The target was a DUF4286 family protein from Bacteroidales.

Target sequence: MIVYNTTFHIHKDIVDECLEYLKNSYIPKASESGILYSPYLRRILDSRNEEGESFSVQFHTRDIDSLNEWVRKEGGALQQDLIGRYKEKIAGFSTLLEDIELPK

Starting antibody Fv, numbered sequentially along each chain: VH: EVQLVQSGAEVKKPGESLKISCKGSGYDFTSYIIGWVRQMPGKGLEWMGIILINFSLARYSPSFQGQVTISADKSISTAYLQWSSLKASDTAMYYCARAGWLFSDAAFDIWGQGTMVTVSS VL: DIQMTQSPSTLSASVGDRVTITCRASQSIFNWLAWYQQRPGKAPKLLIYKYDELQSGVPSRFSGSGSGTEFTLTISSLQPDDFATYYCQHTSGFFIPSTFGQGTKVEIK

Modelled complex:
Amino acid sequence: MIVYNTTFHIHKDIVDECLEYLKNSYIPKASESGILYSPYLRRILDSRNEEGESFSVQFHTRDIDSLNEWVRKEGGALQQDLIGRYKEKIAGFSTLLEDIELPK
Amino acid sequence: EVQLVQSGAEVKKPGESLKISCKGSGYDFTSYIIGWVRQMPGKGLEWMGIILINFSLARYSPSFQGQVTISADKSISTAYLQWSSLKASDTAMYYCARAGWLFSDAAFDIWGQGTMVTVSS
Amino acid sequence: DIQMTQSPSTLSASVGDRVTITCRASQSIFNWLAWYQQRPGKAPKLLIYKYDELQSGVPSRFSGSGSGTEFTLTISSLQPDDFATYYCQHTSGFFIPSTFGQGTKVEIK
Repeated sequence: MIVYNTTFHIHKDIVDECLEYLKNSYIPKASESGILYSPYLRRILDSRNEEGESFSVQFHTRDIDSLNEWVRKEGGALQQDLIGRYKEKIAGFSTLLEDIELPK
Repeated sequence: EVQLVQSGAEVKKPGESLKISCKGSGYDFTSYIIGWVRQMPGKGLEWMGIILINFSLARYSPSFQGQVTISADKSISTAYLQWSSLKASDTAMYYCARAGWLFSDAAFDIWGQGTMVTVSS
Repeated sequence: DIQMTQSPSTLSASVGDRVTITCRASQSIFNWLAWYQQRPGKAPKLLIYKYDELQSGVPSRFSGSGSGTEFTLTISSLQPDDFATYYCQHTSGFFIPSTFGQGTKVEIK
């Protein structure tokens, strides 16, 4: 399983409004098809500076091909909507994580 | 016209300080990152680091961390690369370039013309 | 750091040939890859972003393909202006430093 993580840097002036948008629009729409699932929105502790604060949005997906399908079918347009809405007041960088089975 | 214009060539001695500039025009400067790329004579491209202009947030390659400072003055649409004490091994061409900063689409679509820095006795 | 390894380091080809250049990442980088052309004495120029998206103004003879750890730049019919060095780049550089491949010099014969 793959975790698609995006770390957002959100300008201090719009943090609360942007978090509401992520919770109520971006995350529901991003996971609507089921290609991305099990969403998490997390505050990154000790990320605040004088200009803004960082948050992680994470989804699970089956594999890299599934993620590529999501980007082509839905993700590209959704990402453009986010950029258009917040412009210079948001930045986001993505990383891929792979689940490693933990013993019990 | 979207462009990045860099400051002119520099000839310096070891131990001297230097600050070179990269001025953006024809676009909203704060809506893009600025990256710096080194190219030593006859060698390939080396990613030095980037700055998120509107967040005043710089990140560096491990090879350059603590060796240079990347900064910007958004009031004049200008990014900077700065050394406190130059070494002969800093002799190289230095490019600035811009990229988008959302969802890891940070390909450098516009490049400055380069600033040649020569450090010799 | 993610290492980007290009092959070949140098290739010679004739006008009209199909040329392929390979870029291999030390770990999966999804689609976060760009290709650049640098002509002698010039700044680099973006050709391909998101591994297969053609930059505006770039001739259609250039194309990108691949996924995950292996990516290819193809020039379908080499032209005299294509004499240059080509670089790949991992483009997710804020948390994981971005890196360029070492370059591939294309010599026209």

All structures and binding effects described here were computed, and none was measured.

Relative to the starting design, candidate 1 (heavy-chain L102R and F103Y, light-chain Y51R) made the predicted interaction far weaker. No reliable complex emerged. Heavy-chain L102 had rested against target F8 and I83, and heavy-chain F103 against target F8, Y26 and L82. Adding a charge and a hydroxyl to this largely nonpolar patch may have been costly, although the mutations were not tested separately.

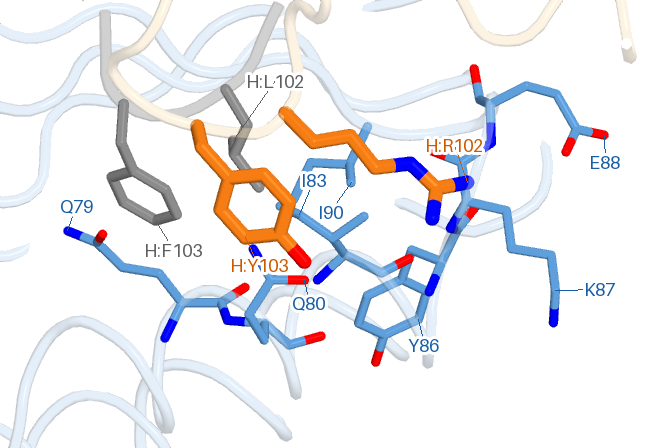
Heavy-chain F103Y and L102R are overlaid on the earlier pose near target Q79, I83 and I90, with old side chains gray, new ones orange and target residues blue. The close-ups each come from a single predicted structure, whose polar contacts are dashed; the text goes by what most predictions agree on, which may be fewer bonds.

Candidate 2 (heavy-chain N54S, light-chain S92Q and F95A) was predicted to strengthen binding. Heavy-chain S54 preserved the hydrogen bond to the target E88 backbone. Light-chain Q92 traded a bond to the target S94 backbone for packing against target T95, while light-chain A95 gave up contact with target T7 and F93. Elsewhere, heavy-chain L52 reached target H9 and heavy-chain K74 formed a salt bridge with target E51, suggesting a favorable resettling. This candidate became the current lead.

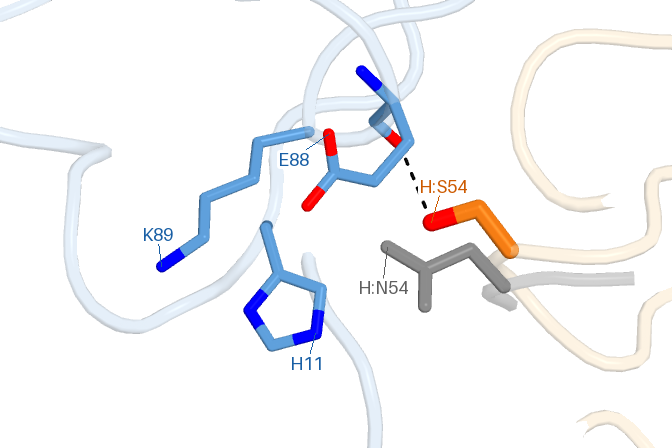
Heavy-chain N54S is shown beside target H11, E88 and K89.

In candidate 3, heavy-chain S54N and F103V with light-chain F30M rendered the modelled binder about as sticky as before. The small valine lost packing against target T6, F8, Q79 and L82, whereas the methionine retained target L67, V71 and L96. New contacts, including heavy-chain R59 with target F93, may have offset the losses. The mutations were not kept.

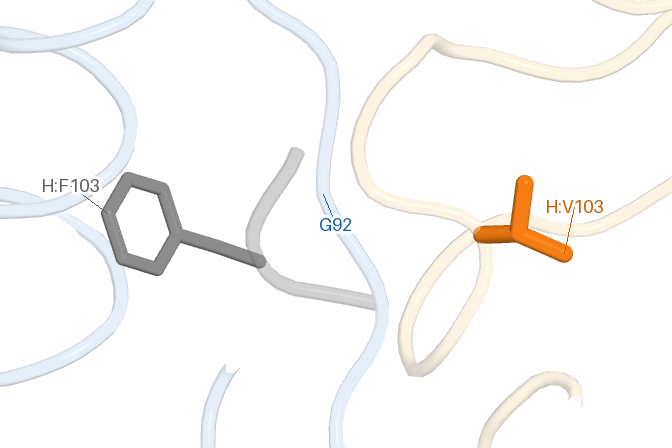
Heavy-chain F103V is shown near target G92, with the old binder overlaid on the new pose.

With heavy-chain F55W and F103I present, candidate 4's predicted hold on the target loosened. The larger tryptophan stayed against target H9, I10 and H11 but left target K89, I90 and A91 for E51 and G52. Isoleucine retained only target Q79 from the former ring's contacts, and the heavy-chain K74 salt bridge disappeared.

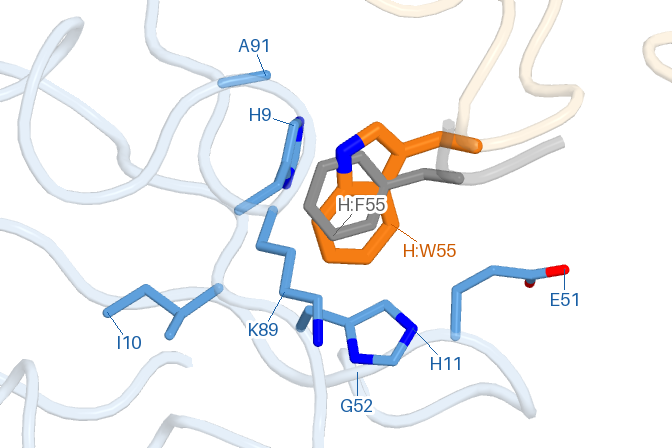
Heavy-chain F55W is shown among target H9, I10, H11, E51 and K89.

Compared with the current lead, candidate 5 (heavy-chain T30H and L57Q, light-chain W32L) had a much weaker computed interaction and could not be placed with confidence. Light-chain W32 had covered target S94, T95 and L96, and heavy-chain L57 had met target H9. Losing the broad indole face against the target strand was one plausible cause.

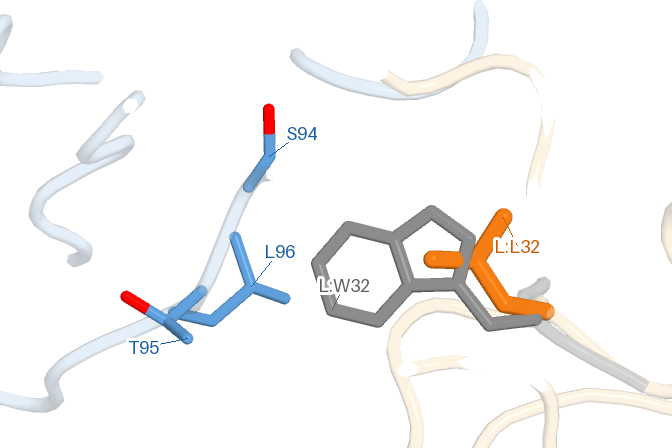
Light-chain W32L is overlaid on the earlier pose beside target S94, T95 and L96.

In candidate 6, heavy-chain S104F and light-chain N31I were predicted to improve binding. The phenylalanine packed against target S94, which serine had only grazed, while the isoleucine lay at the fringe of target N68 and V71. Added nonpolar surface may have helped, but the contacts explained little, since packing against target T95 and the backbone bond from heavy-chain W101 to target G92 were lost. Both mutations were carried forward.

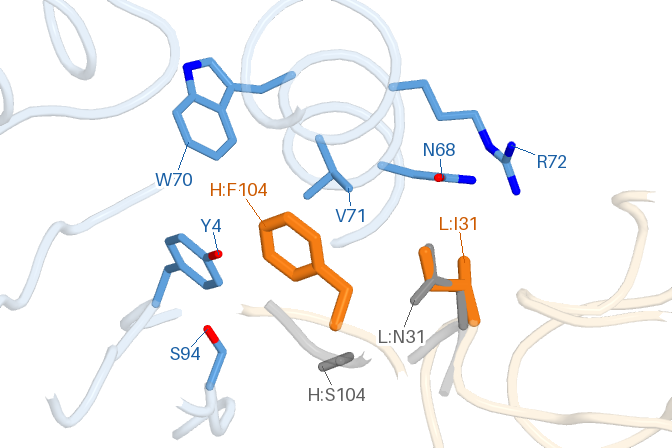
Heavy-chain S104F and light-chain N31I are shown with target N68, V71 and S94.

Heavy-chain S54H, L102W and F103V left candidate 7 far less sticky in the prediction, with no dependable binding geometry. Heavy-chain L102 had nestled among target Q79, L82, I83, A91 and G92, where tryptophan may have been too bulky. F103V had been tolerated in candidate 3, making it a less likely sole cause.

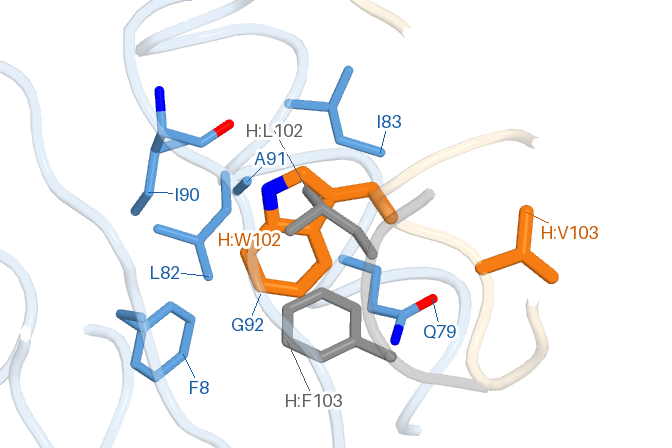
Heavy-chain L102W and F103V are shown with target F8, Q79, L82 and I83.

When heavy-chain L102G and light-chain W32Y were introduced in candidate 8, the modelled grip slackened. Glycine, lacking a side chain, merely brushed target I83 and G92. Tyrosine lost the tryptophan's packing against target L96 and scarcely reached target S94. Both sites thus gave up nonpolar contact.

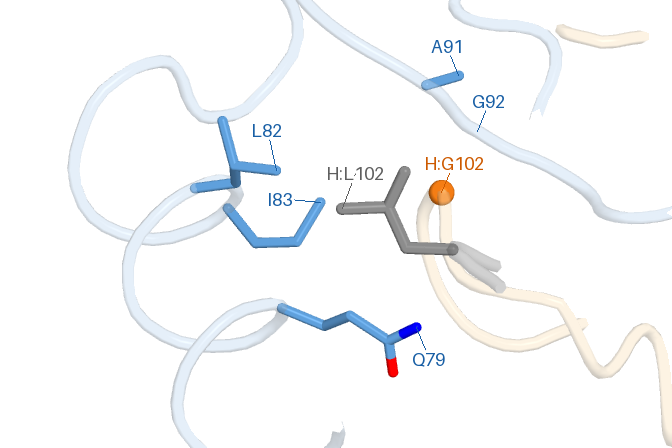
Heavy-chain L102G is shown with target Q79, L82, I83, A91 and G92.

Against the current lead, candidate 9 (heavy-chain F55S, light-chain F30L and Y51F) greatly weakened the predicted interaction. Its position on the target was unresolved. Heavy-chain F55 had bridged target H9–H11 and K89–A91, and light-chain F30 had lain against target helix residues I64, L67, N68 and V71. Removing both rings probably undermined separate anchors at once.

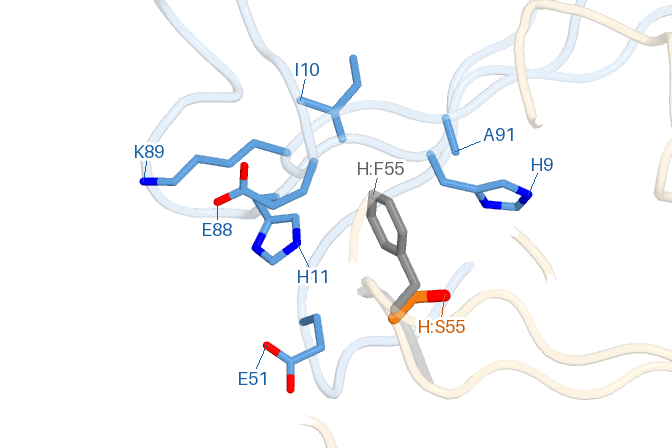
Heavy-chain F55S is overlaid on the earlier pose near target H9, I10, H11 and K89.

Candidate 10 (heavy-chain F55Y, F103L and F104W) was computed to weaken binding sharply. The original rings had contacted the target patch around H9, target Q79 and target S94, respectively. The added tyrosine hydroxyl may have fitted poorly, but without a credible complex the contacts could not explain why such conservative mutations cost so much.

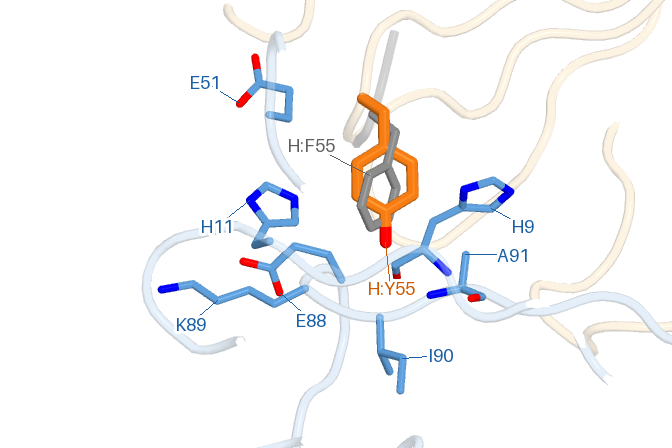
Heavy-chain F55Y is overlaid on the earlier pose near target H9, H11, K89 and I90.

In candidate 11, heavy-chain W101K with light-chain Y51A and T91D rendered the modelled binder stickier. Whereas tryptophan had simply leaned on target A91, lysine hydrogen-bonded to the backbone of target K87, E88 and I90 and restored main-chain pairing with target G92. Lysine's flexible stem and ammonium tip suit such a cluster of carbonyls. Heavy-chain D105 also gained a hydrogen bond to target Q79. Neither new light-chain residue made lasting target contact, so lysine was the likeliest contributor, though it was not tested alone. All three mutations entered the current lead.

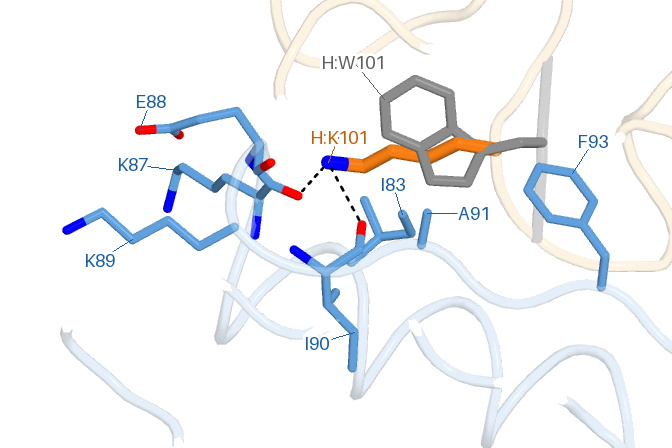
Heavy-chain W101K is shown with target K87, E88, I90 and A91.

With heavy-chain L57I, L102G and F103I in place, candidate 12's computed hold loosened. Glycine bonded to the target G92 backbone but surrendered leucine's packing. Heavy-chain I103 took over target I83 and A91 while leaving target T6 and F8, apparently an incomplete replacement. Heavy-chain I57 remained peripheral, and heavy-chain I33 and L52 lost contact with target F93.

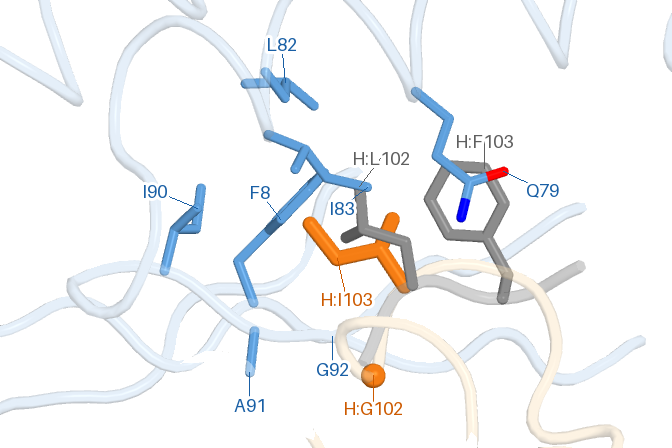
Heavy-chain F103I and L102G are shown with target F8, Q79, I83 and G92.

Relative to the current lead, candidate 13 (heavy-chain D28N, S54Y and F103D) made the predicted interaction weaker. Asparagine removed a like charge near target E88, tyrosine exchanged a hydrogen bond for wider packing, and aspartate hydrogen-bonded to target S94. The gains were apparently outweighed by losses, which included the ring's contact with target T6 and F8 and the packing of heavy-chain F55 and K101 against target I90.

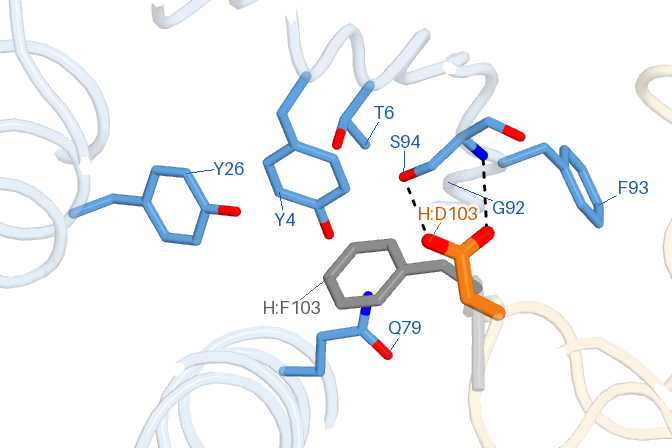
Heavy-chain F103D is shown with target T6, G92, F93 and S94.

Candidate 14 (heavy-chain F29S, K101W and F104G) was predicted to reduce binding. The restored tryptophan touched target I83 and A91 but made none of lysine's hydrogen bonds, and glycine abandoned target V71. Heavy-chain position 29 had no persistent target contact in either form. The result was consistent with useful roles for heavy-chain K101 and F104, without separating them.

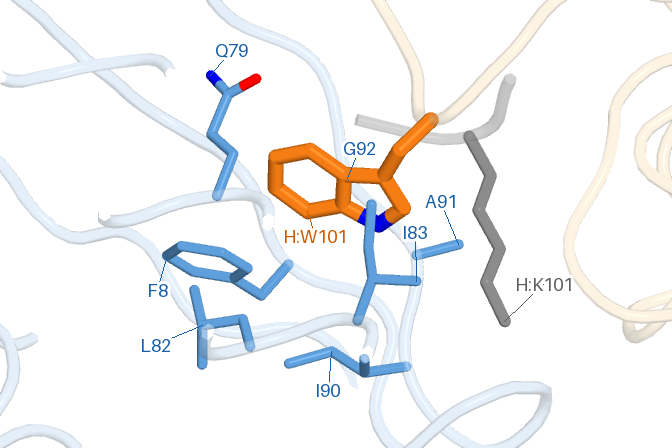
Heavy-chain K101W is shown with target I83, I90, A91 and G92.

Heavy-chain G100L and F104L with light-chain F94I made candidate 15 less sticky in the prediction. Heavy-chain L100 reached target I83, heavy-chain L104 contacted target V71, G75 and Q79, and light-chain I94 stayed on target F93. However, heavy-chain I33 and L52 left target F93 and the salt bridge to target E51 broke, suggesting that local gains came at the expense of the wider fit.

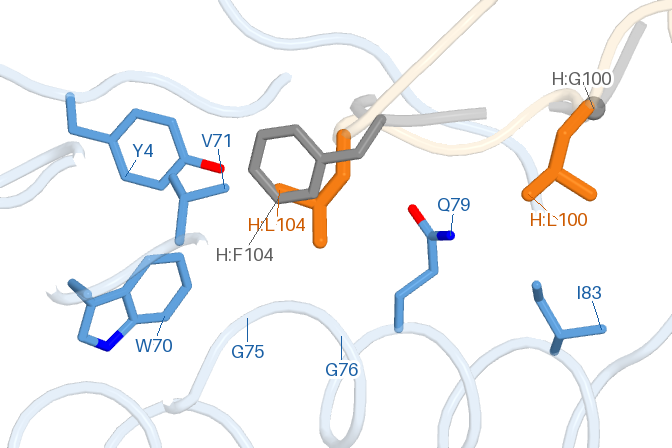
Heavy-chain F104L and G100L are shown with target V71, G75, Q79 and I83.

Once heavy-chain S31T and D105F and light-chain F94I were present, in candidate 16, the expected hold loosened greatly. Threonine added contact with target K87, and both other new residues lay against target F93. The aspartate's bond to target Q79 was gone, however, and heavy-chain K101 lost its bonds to target K87 and I90. Disruption of these polar contacts may have driven the decline.

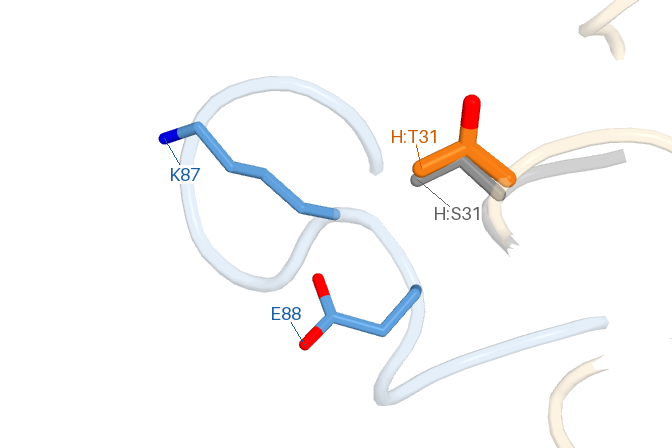
Heavy-chain S31T is shown beside target K87 and E88.

Compared with the current lead, candidate 17 (heavy-chain L102S, light-chain I31L and A95T) weakened the modelled interaction. The small, polar serine kept target I83 but lost L82 and A91. Hydrogen bonds from the binder to target E88, Q79 and R72 also disappeared. Light-chain L31 remained marginal, and the new threonine's packing against target T95 evidently did not compensate.

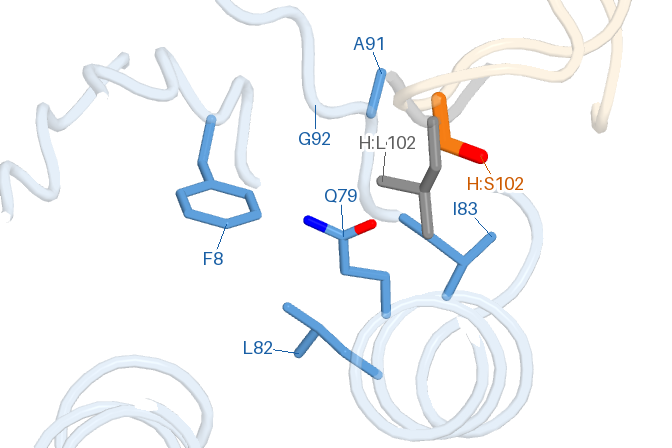
Heavy-chain L102S is shown with target L82, I83 and A91.

Candidate 18 (heavy-chain F104W, light-chain D52E and E53R) was predicted to leave binding about unchanged. Tryptophan hydrogen-bonded to target Y4 and S94 and packed against target W70, G75 and Q79 instead of V71. Light-chain E52 preserved a salt bridge to target R72, but the charge reversal at light-chain position 53 removed another. These effects may have cancelled, and the current lead was retained.

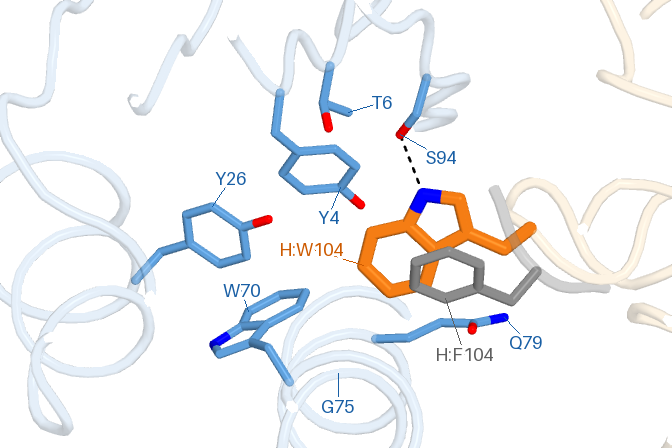
Heavy-chain F104W is shown with target Y4, W70, G75, Q79 and S94.

Candidate 11 was the best design overall and was predicted to bind far better than the start, with moderate confidence in its modelled interface. It carried heavy-chain N54S, W101K and S104F and light-chain N31I, Y51A, T91D, S92Q and F95A.

Final sequence: VH: EVQLVQSGAEVKKPGESLKISCKGSGYDFTSYIIGWVRQMPGKGLEWMGIILISFSLARYSPSFQGQVTISADKSISTAYLQWSSLKASDTAMYYCARAGKLFFDAAFDIWGQGTMVTVSS VL: DIQMTQSPSTLSASVGDRVTITCRASQSIFIWLAWYQQRPGKAPKLLIYKADELQSGVPSRFSGSGSGTEFTLTISSLQPDDFATYYCQHDQGFAIPSTFGQGTKVEIK

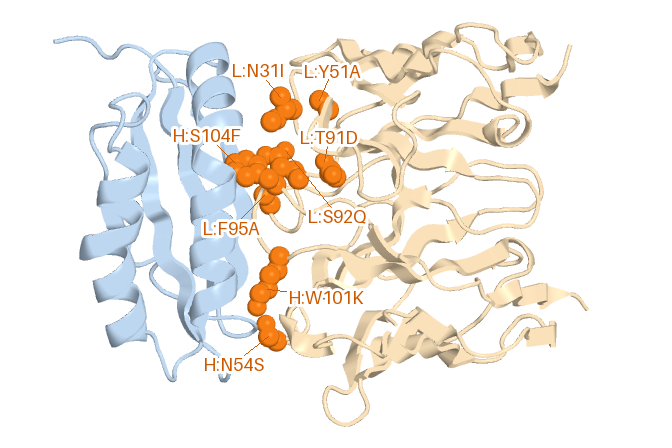
The final complex is shown with the target pale blue, the binder pale orange and the side chains that differ from the start as orange spheres.

The predictions favored an interface centered on the third heavy-chain binding loop, although every preference was inferred from combined mutations. In that loop, they favored lysine at 101 to bond with the backbone of target K87, E88 and I90, and leucine at 102 against target L82, I83 and A91. Phenylalanine suited heavy-chain 103, beside target T6 and F8, though valine was tolerated once. A large aromatic residue suited heavy-chain 104, and aspartate at 105 supplied a bond to target Q79.

Around this center, the favored design placed heavy-chain F55 on target H9–H11, light-chain W32 on target S94 and L96, and light-chain F94 on target F93. Light-chain 30 offered phenylalanine, or possibly methionine, to target L67 and V71. Acidic light-chain 52 and 53 paired with target R72, and heavy-chain K74 with target E51. The predictions argued against tiny, polar or oversized residues at heavy-chain 102, against replacing heavy-chain F55 or light-chain W32, and against gaining local contacts at the cost of the heavy-chain K101 hydrogen bonds or the packing around target F93.